Designing an antibody against a phosphopantetheine-binding domain

At the end of a helix on this target sits a glutamate, a negatively charged side chain flanked in sequence by an isoleucine and a histidine. The target is a phosphopantetheine-binding domain-containing protein from Actinomycetes, and the binder is an antibody Fv, made of heavy-chain and light-chain variable domains. All the structures here, and the effect of every substitution, come from computer prediction rather than measurement.

The target sequence: MTPEATGTDQAVQEKNSLREKISAAGPEERERILQDTVRKEAADVLDQSALNADSNFLEQGLTSLKALELTRNLMALTDVEIPLVAIIEHPTPTQLARFVATTLDEGDGSA

The starting design: VH: QITLKESGPTLVKPTQTLTLTCTFSGFPFKKAGFSDSWIRQPPGKALEWLALILWDDNKQNNPSLKSRLTVTKDTSKNQVVLTMTNMDPVDTATYYCARYGSPDGKDYWGQGTLVTVSS VL: DIQMTQSPSSLSTSVGDRVTITCRASQGGFILIAWYQQKPGKAPKLLIYENSNLQSGVASRFSGSGSGTDFTFTISSLQPEDVATYFCQQYGPNPNTFGQGTKLEIK

Predicted complex (target, then binder):
Amino acid sequence: MTPEATGTDQAVQEKNSLREKISAAGPEERERILQDTVRKEAADVLDQSALNADSNFLEQGLTSLKALELTRNLMALTDVEIPLVAIIEHPTPTQLARFVATTLDEGDGSA
Amino acid sequence: QITLKESGPTLVKPTQTLTLTCTFSGFPFKKAGFSDSWIRQPPGKALEWLALILWDDNKQNNPSLKSRLTVTKDTSKNQVVLTMTNMDPVDTATYYCARYGSPDGKDYWGQGTLVTVSS
Amino acid sequence: DIQMTQSPSSLSTSVGDRVTITCRASQGGFILIAWYQQKPGKAPKLLIYENSNLQSGVASRFSGSGSGTDFTFTISSLQPEDVATYFCQQYGPNPNTFGQGTKLEIK
Repeated sequence: MTPEATGTDQAVQEKNSLREKISAAGPEERERILQDTVRKEAADVLDQSALNADSNFLEQGLTSLKALELTRNLMALTDVEIPLVAIIEHPTPTQLARFVATTLDEGDGSA
Repeated sequence: QITLKESGPTLVKPTQTLTLTCTFSGFPFKKAGFSDSWIRQPPGKALEWLALILWDDNKQNNPSLKSRLTVTKDTSKNQVVLTMTNMDPVDTATYYCARYGSPDGKDYWGQGTLVTVSS
Repeated sequence: DIQMTQSPSSLSTSVGDRVTITCRASQGGFILIAWYQQKPGKAPKLLIYENSNLQSGVASRFSGSGSGTDFTFTISSLQPEDVATYFCQQYGPNPNTFGQGTKLEIK
């Protein structure tokens, strides 16, 4: 077992764990889980230790390159399409999490 | 058939209030991730963005026209409404509505409606 | 507000030529650029979104590039049907703004 293989296994395991939590959660808990996920990923991309749920990403210095990284990371974790304009339109963890949660609910509701 | 259609008066007198309605037809259902905009184009001139309203009712207006513009939506009728007060001849333009972020990922524009402001 | 300065204002060139149109933002930030084609009497048609992404159903001779404040739209080989006016749109920071347009003609 190598560090690269261990890193890959951890990423797959983290993604599966998040999907299980979201799948099992009701709407309010799902949005909270996604909010925490967005806060963590955004803080990492911005090189901050923590990010408030109502902090505006653009005011915190999120560039288009960092936004691309953020959307890529979130899409990998959630399988939800998150275009760059979604960051402009939902510039806080609370707002972006609501967008992701609502998009997931639409997928669940489709027959 | 996916369509957007602008409707409202085509002739308005100076100082009157313009109300334009954009009606959306044939769009698959989507709760989140779309925005609806109003854009105008004076004859022979550049496009000017007026306002947008998001799926979650957040709104943005062009600051140069902020006090004159109101945008609202009626989800039950699939309509977005632009109200613009104190019309002046310089506001003569073709007015478009547009939707970004439809389920197929495309932008859709209405055909536009020419609004002439004159006495 | 971010103003978009588009250049040139008009361009006349030959079928098969490479066409380059630029837009410059008055200040930097989180800039998202769309490029539109507009023919007389018609609504604008989206060609490029998010700076460089080709819209579905649009010919591959159209492309977009750029970052920071300088953005470029290219037609790799001009075709007769490309005669139109082209606009850039900034739709990142509020408010959305359009360039003045470039009228493209064939010699």

Numbering runs sequentially along each chain, with no antibody scheme applied, and the glutamate is target E89. In the starting model, heavy-chain S35 and L54 meet it, while other heavy-chain residues reach target H90 and the helix bearing R98, F99, T102 and E106. The light chain covers a largely hydrophobic patch that includes target L58, A67, L84, V85, I87 and I88. Each trial makes one substitution in the template, meaning the best design so far.

Trial 1 is N to R at light-chain position 96, in CDR-L3, where the asparagine has no consistent contact with the target. The result is predicted to be a tighter binder than the template. The arginine forms a salt bridge with target E89, probably because it has both the reach and the positive charge that asparagine lacks. This design becomes the template.

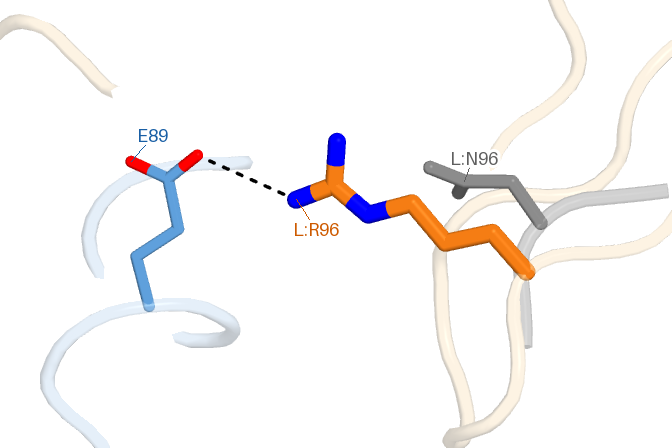
N to R at light-chain position 96 beside target E89, with the old side chain gray, the new one orange and the target's residues blue. Only one of the repeated predictions is pictured each time, with dashes for its possible hydrogen bonds; a bond that most other predictions lack is treated as absent in the text.

Trial 2 is S to K at heavy-chain position 35, in CDR-H1, where the serine hydrogen-bonds to target E89. Next to the template, the variant is predicted to bind worse. The lysine makes its own salt bridge with E89, but nearby contacts rearrange: heavy-chain A32 gains target F99 and T103, while heavy-chain K31 loses T102 and W55 loses its hydrogen bond to H90. With E89 already paired, a second charge may not repay the disturbance.

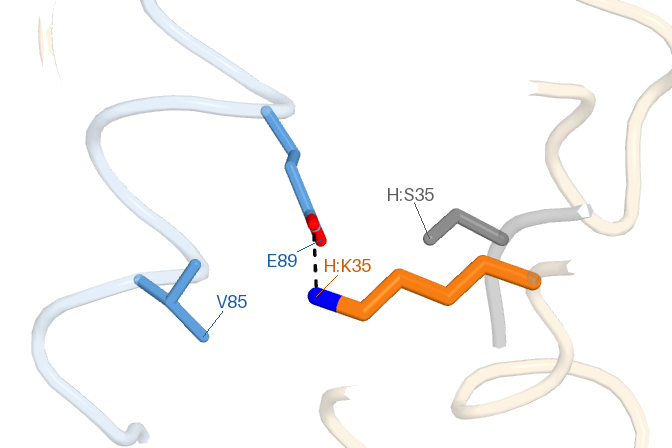
S to K at heavy-chain position 35, with target V85 and E89.

Trial 3 is R to Y at light-chain position 96, replacing the arginine that pairs with target E89. Predicted binding worsens. The tyrosine rests against target I88, but that nonpolar contact appears to be worth less than the salt bridge it displaces.

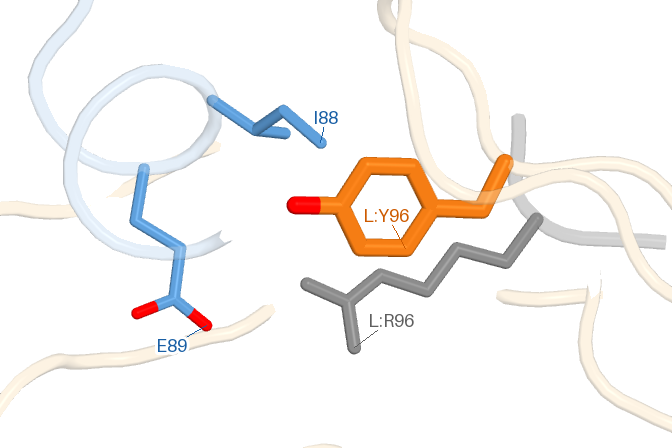
R to Y at light-chain position 96, with target I88 and E89.

Trial 4 is L to K at light-chain position 32, in CDR-L1, where the leucine lies against target L84 and V85. Versus the template, the variant is expected to be much the weaker binder. The model cannot place it reliably on the target, so there are no new contacts to read. A plausible cause is the cost of burying a charge against hydrophobic side chains.

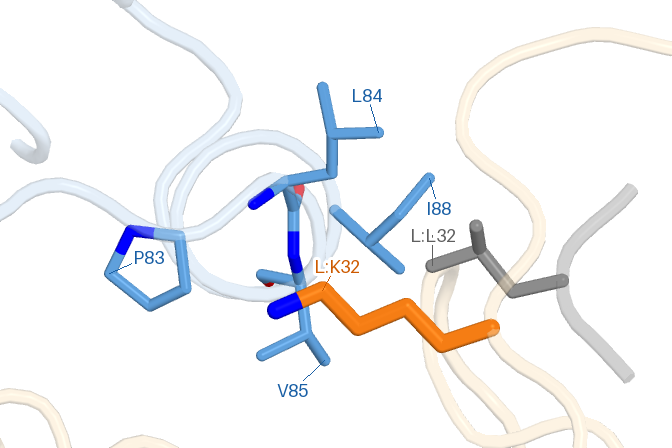
L to K at light-chain position 32, overlaid on the template's pose, with target P83, L84, V85 and I88.

Trial 5 is Y to N at light-chain position 91, in CDR-L3, where the tyrosine contacts target V85. Carrying the asparagine, the antibody is predicted to bind far worse than the template. The new side chain only grazes target I88, which light-chain L32 now also touches. A small polar amide probably cannot cover V85 as an aromatic ring does.

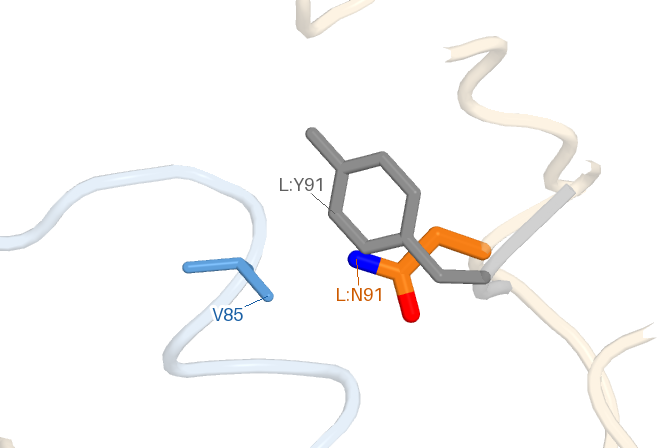
Y to N at light-chain position 91, with target V85.

Trial 6 is R to H at light-chain position 96, again replacing the partner of target E89. This substitution greatly weakens computed binding. The histidine finds no lasting contact, although light-chain L32 picks up target I88. Histidine is shorter than arginine and mostly uncharged at neutral pH, which likely makes it a poor match for the glutamate.

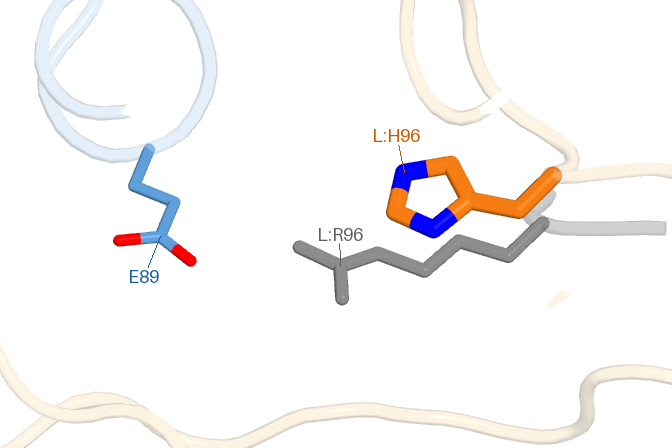
R to H at light-chain position 96, with target E89.

Trial 7 is W to F at heavy-chain position 55, in CDR-H2. The tryptophan sits against target H90, R98, F99 and T102, and hydrogen-bonds to H90. The resulting antibody is modelled as a tighter binder than the template. Phenylalanine keeps the same neighbours without the hydrogen bond. Heavy-chain D56 now meets target R98 and heavy-chain Q60 hydrogen-bonds to the backbone of target I88, while heavy-chain K31 lets go of T102. The smaller ring may allow the rest of its loop to settle closer. This design, which also retains light-chain R96, becomes the template.

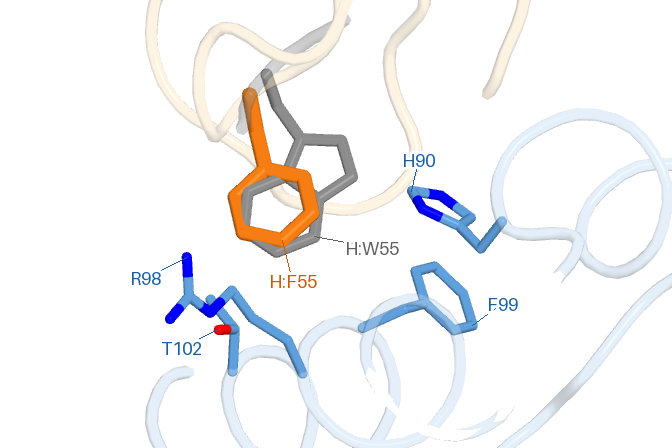
W to F at heavy-chain position 55, with target H90, R98, F99 and T102.

Trial 8 is K to T at heavy-chain position 31, in CDR-H1, where the lysine just brushes target E106. The variant is predicted to bind about as well as the template. Threonine makes both a backbone and a side-chain hydrogen bond to E106, and heavy-chain A32 gains target T103. Such bonds may do little more than replace bonds to water. The template keeps its lysine.

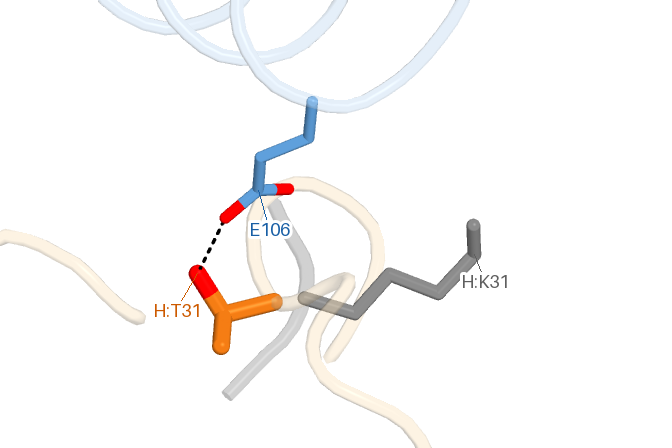
K to T at heavy-chain position 31, with target E106.

Trial 9 is F to Y at light-chain position 30, in CDR-L1, where the phenylalanine nestles among target L58, S64, A67, I87 and I88. Modelled binding worsens sharply. Tyrosine keeps these contacts except for I87. The only chemical difference is a hydroxyl group, which suggests that this mostly nonpolar pocket lacks either the room or a hydrogen-bonding partner for it.

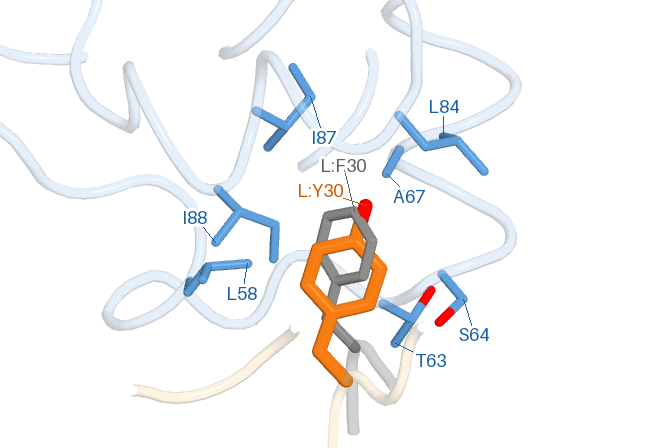
F to Y at light-chain position 30, with target residues including L58, S64, A67, I87 and I88.

Trial 10 is Q to R at heavy-chain position 60, in CDR-H2, where the glutamine hydrogen-bonds to the backbone of target I88. Versus the template, the variant is expected to be a roughly equal binder. Arginine bonds to the backbone of target E89 instead. Heavy-chain P103 gains target P83 while heavy-chain D56 loses R98, so the changes may simply cancel. The glutamine stays.

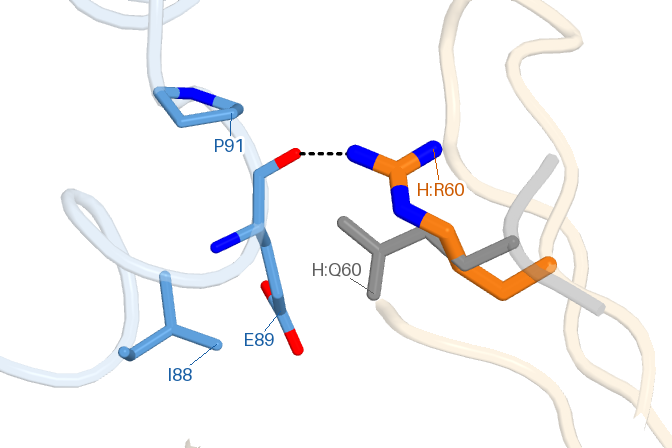
Q to R at heavy-chain position 60, with target I88, E89 and P91.

Trial 11 is K to T at heavy-chain position 30, in CDR-H1, where the lysine skims target E106. With threonine there, the antibody is predicted to bind much like the template. The new residue has only glancing contact with target T102 and E106, so the position is probably too peripheral for this exchange to matter. It is not carried forward.

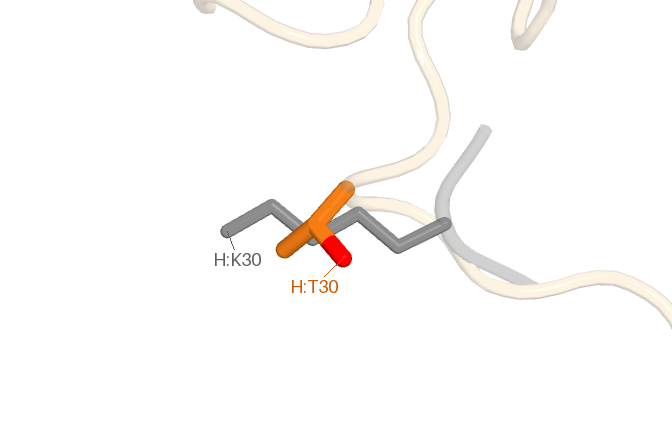
K to T at heavy-chain position 30, with no target residue near enough to draw.

Trial 12 is L to K at heavy-chain position 54, in CDR-H2, where the leucine leans on target E89 and H90. The substitution severely weakens predicted binding. No dependable arrangement of the complex emerges, so any explanation is tentative. A lysine near a glutamate looks attractive, but light-chain R96 already serves E89, and the leucine's nonpolar bulk may be what this spot needs.

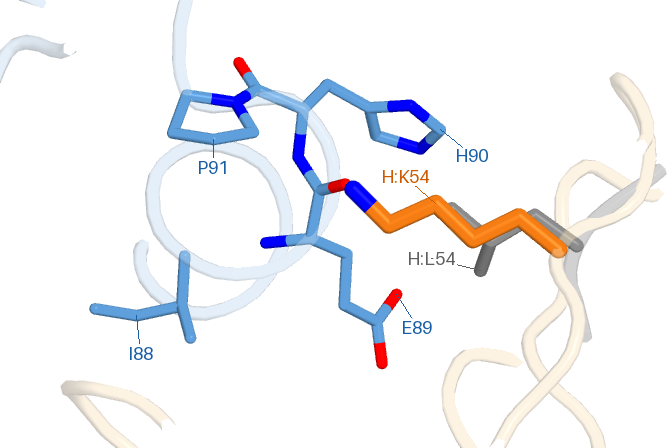
L to K at heavy-chain position 54, overlaid on the template's pose, with target I88, E89, H90 and P91.

Trial 13 is N to Y at heavy-chain position 58, in CDR-H2, where the asparagine lightly touches target Q95. The result is computed to be a far looser binder than the template. Its position on the target is uncertain, and contacts cannot explain the drop. The ring may be too large, or the loop may rely on asparagine for its shape.

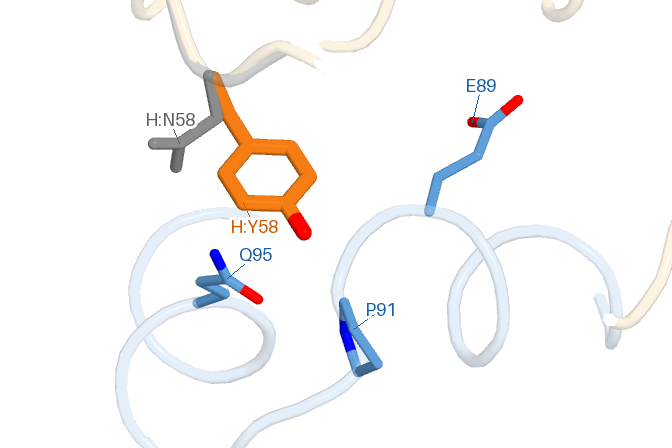
N to Y at heavy-chain position 58, overlaid on the template's pose, with target E89, P91 and Q95.

Trial 14 is F to R at heavy-chain position 55, replacing the ring that lies against target H90, R98, F99 and T102. Next to the template, the variant is predicted to bind far worse. Arginine keeps T102 and forms a salt bridge with target E106, but the antibody shifts on the target. Heavy-chain A32 loses T102 and its backbone hydrogen bond to E106, and heavy-chain D56 loses R98. This surface seems to prefer an aromatic ring, and target R98 may repel a positive replacement.

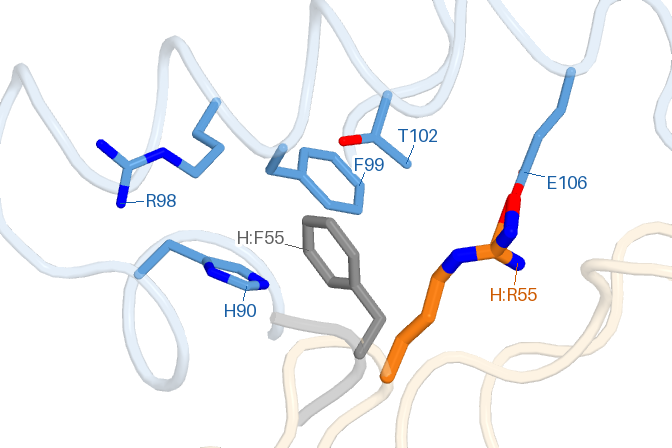
F to R at heavy-chain position 55, with target H90, R98, F99, T102 and E106.

Trial 15 is D to S at heavy-chain position 56, in CDR-H2, where the aspartate contacts target R98. Computed binding falls steeply. Serine hardly reaches R98, and heavy-chain Q60 loses its hydrogen bond to the backbone of target I88. Although no salt bridge is modelled for the aspartate, its negative charge may complement R98 and help hold the loop in place.

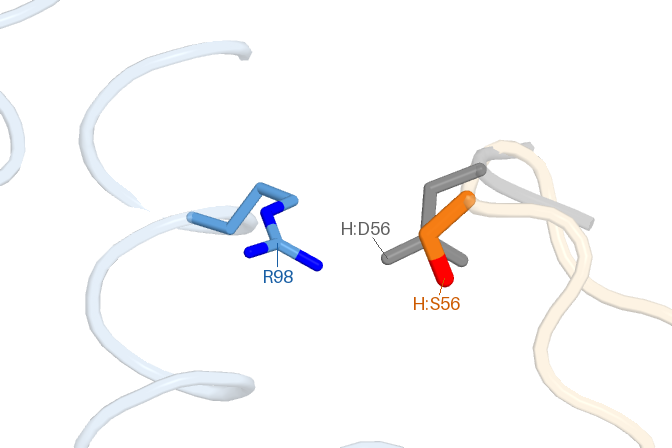
D to S at heavy-chain position 56, with target R98.

Trial 16 returns to R to Y at light-chain position 96, the partner of target E89, now in a template with heavy-chain F55. This variant is expected to be by far the weaker binder. Tyrosine again trades the salt bridge for contact with target I88. Heavy-chain N58 gains target Q95 and light-chain L32 gains I88, while heavy-chain F55 loses R98. The missing charge pair is the likely common cause in both backgrounds.

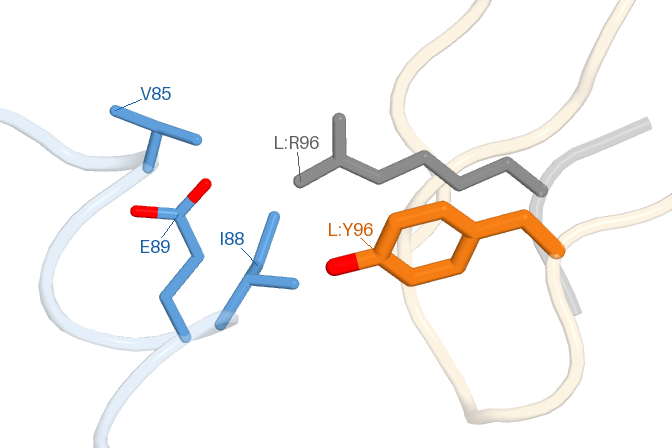
R to Y at light-chain position 96, with target V85, I88 and E89.

Trial 17 is I to R at light-chain position 31, in CDR-L1, where the isoleucine makes no persistent contact with the target. Carrying arginine, the antibody is predicted to bind much worse than the template. The arginine does not engage the target either, so direct contacts offer no explanation. Neighbouring light-chain L32 exchanges target L84 for I88, hinting at an indirect effect on the loop.

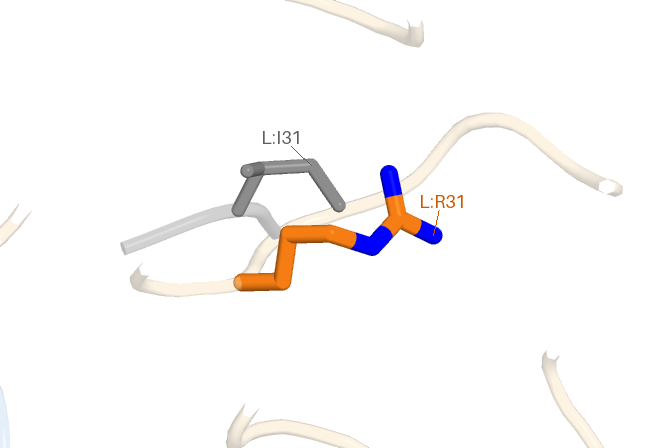
I to R at light-chain position 31, with no target residue near enough to draw.

Trial 18 is A to Q at heavy-chain position 32, in CDR-H1. The alanine fits against target F99 and T102, and its backbone hydrogen-bonds to E106. This substitution greatly weakens modelled binding. Glutamine keeps the backbone bond and lies along E106, but gives up F99 and T102, and heavy-chain F55 loses target R98. The space probably suits only a small side chain.

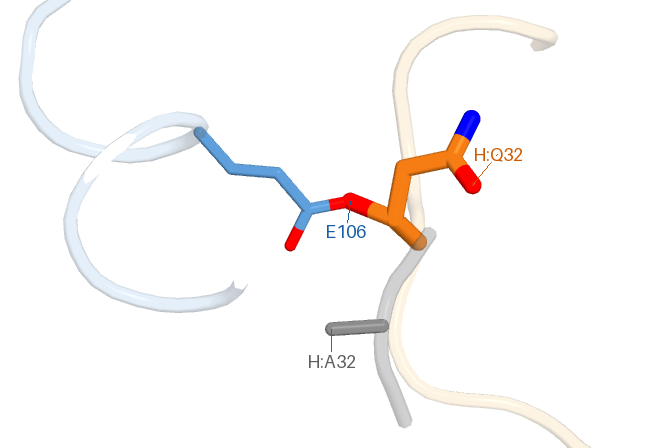
A to Q at heavy-chain position 32, with the template overlaid on the new pose and target E106 shown.

The best design overall carries N to R at light-chain position 96 and W to F at heavy-chain position 55. It is predicted to bind far better than the starting design, with moderate confidence in the modelled interface.

The final design: VH: QITLKESGPTLVKPTQTLTLTCTFSGFPFKKAGFSDSWIRQPPGKALEWLALILFDDNKQNNPSLKSRLTVTKDTSKNQVVLTMTNMDPVDTATYYCARYGSPDGKDYWGQGTLVTVSS VL: DIQMTQSPSSLSTSVGDRVTITCRASQGGFILIAWYQQKPGKAPKLLIYENSNLQSGVASRFSGSGSGTDFTFTISSLQPEDVATYFCQQYGPNPRTFGQGTKLEIK

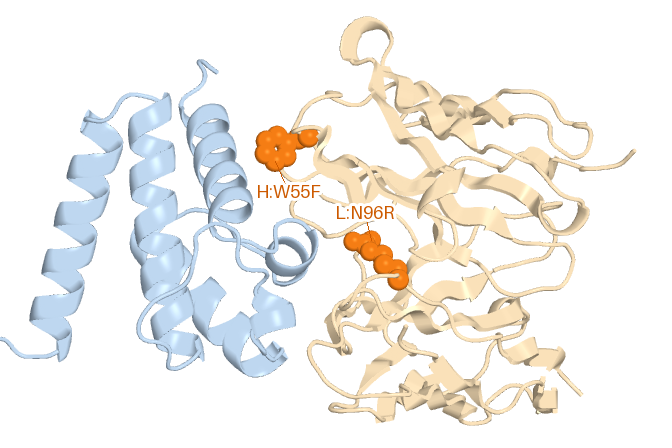
The whole final complex, with the target pale blue, the binder pale orange and the side chains that differ from the start as orange spheres.

The predictions favor a binder that meets target E89 with an arginine at light-chain position 96, supported by uncharged heavy-chain S35 and L54. Over the target's hydrophobic patch they favor nonpolar and aromatic light-chain residues: F30 in the pocket around L58 and I87, L32 on L84 and V85, and Y91 on V85. On the heavy chain they favor phenylalanine at 55 against target H90, R98, F99 and T102, aspartate at 56 beside R98, and a small alanine at 32 against F99 and T102. Heavy-chain positions 30, 31 and 60 tolerate the substitutions tried, without predicted gain.

The predictions argue against extra lysines around target E89, against charge or added polarity on the hydrophobic patch, and against giving up the ring at heavy-chain position 55 for a salt bridge. They also favor keeping light-chain I31 and heavy-chain N58, where bulkier replacements are costly even though the original residues have little or no contact with the target.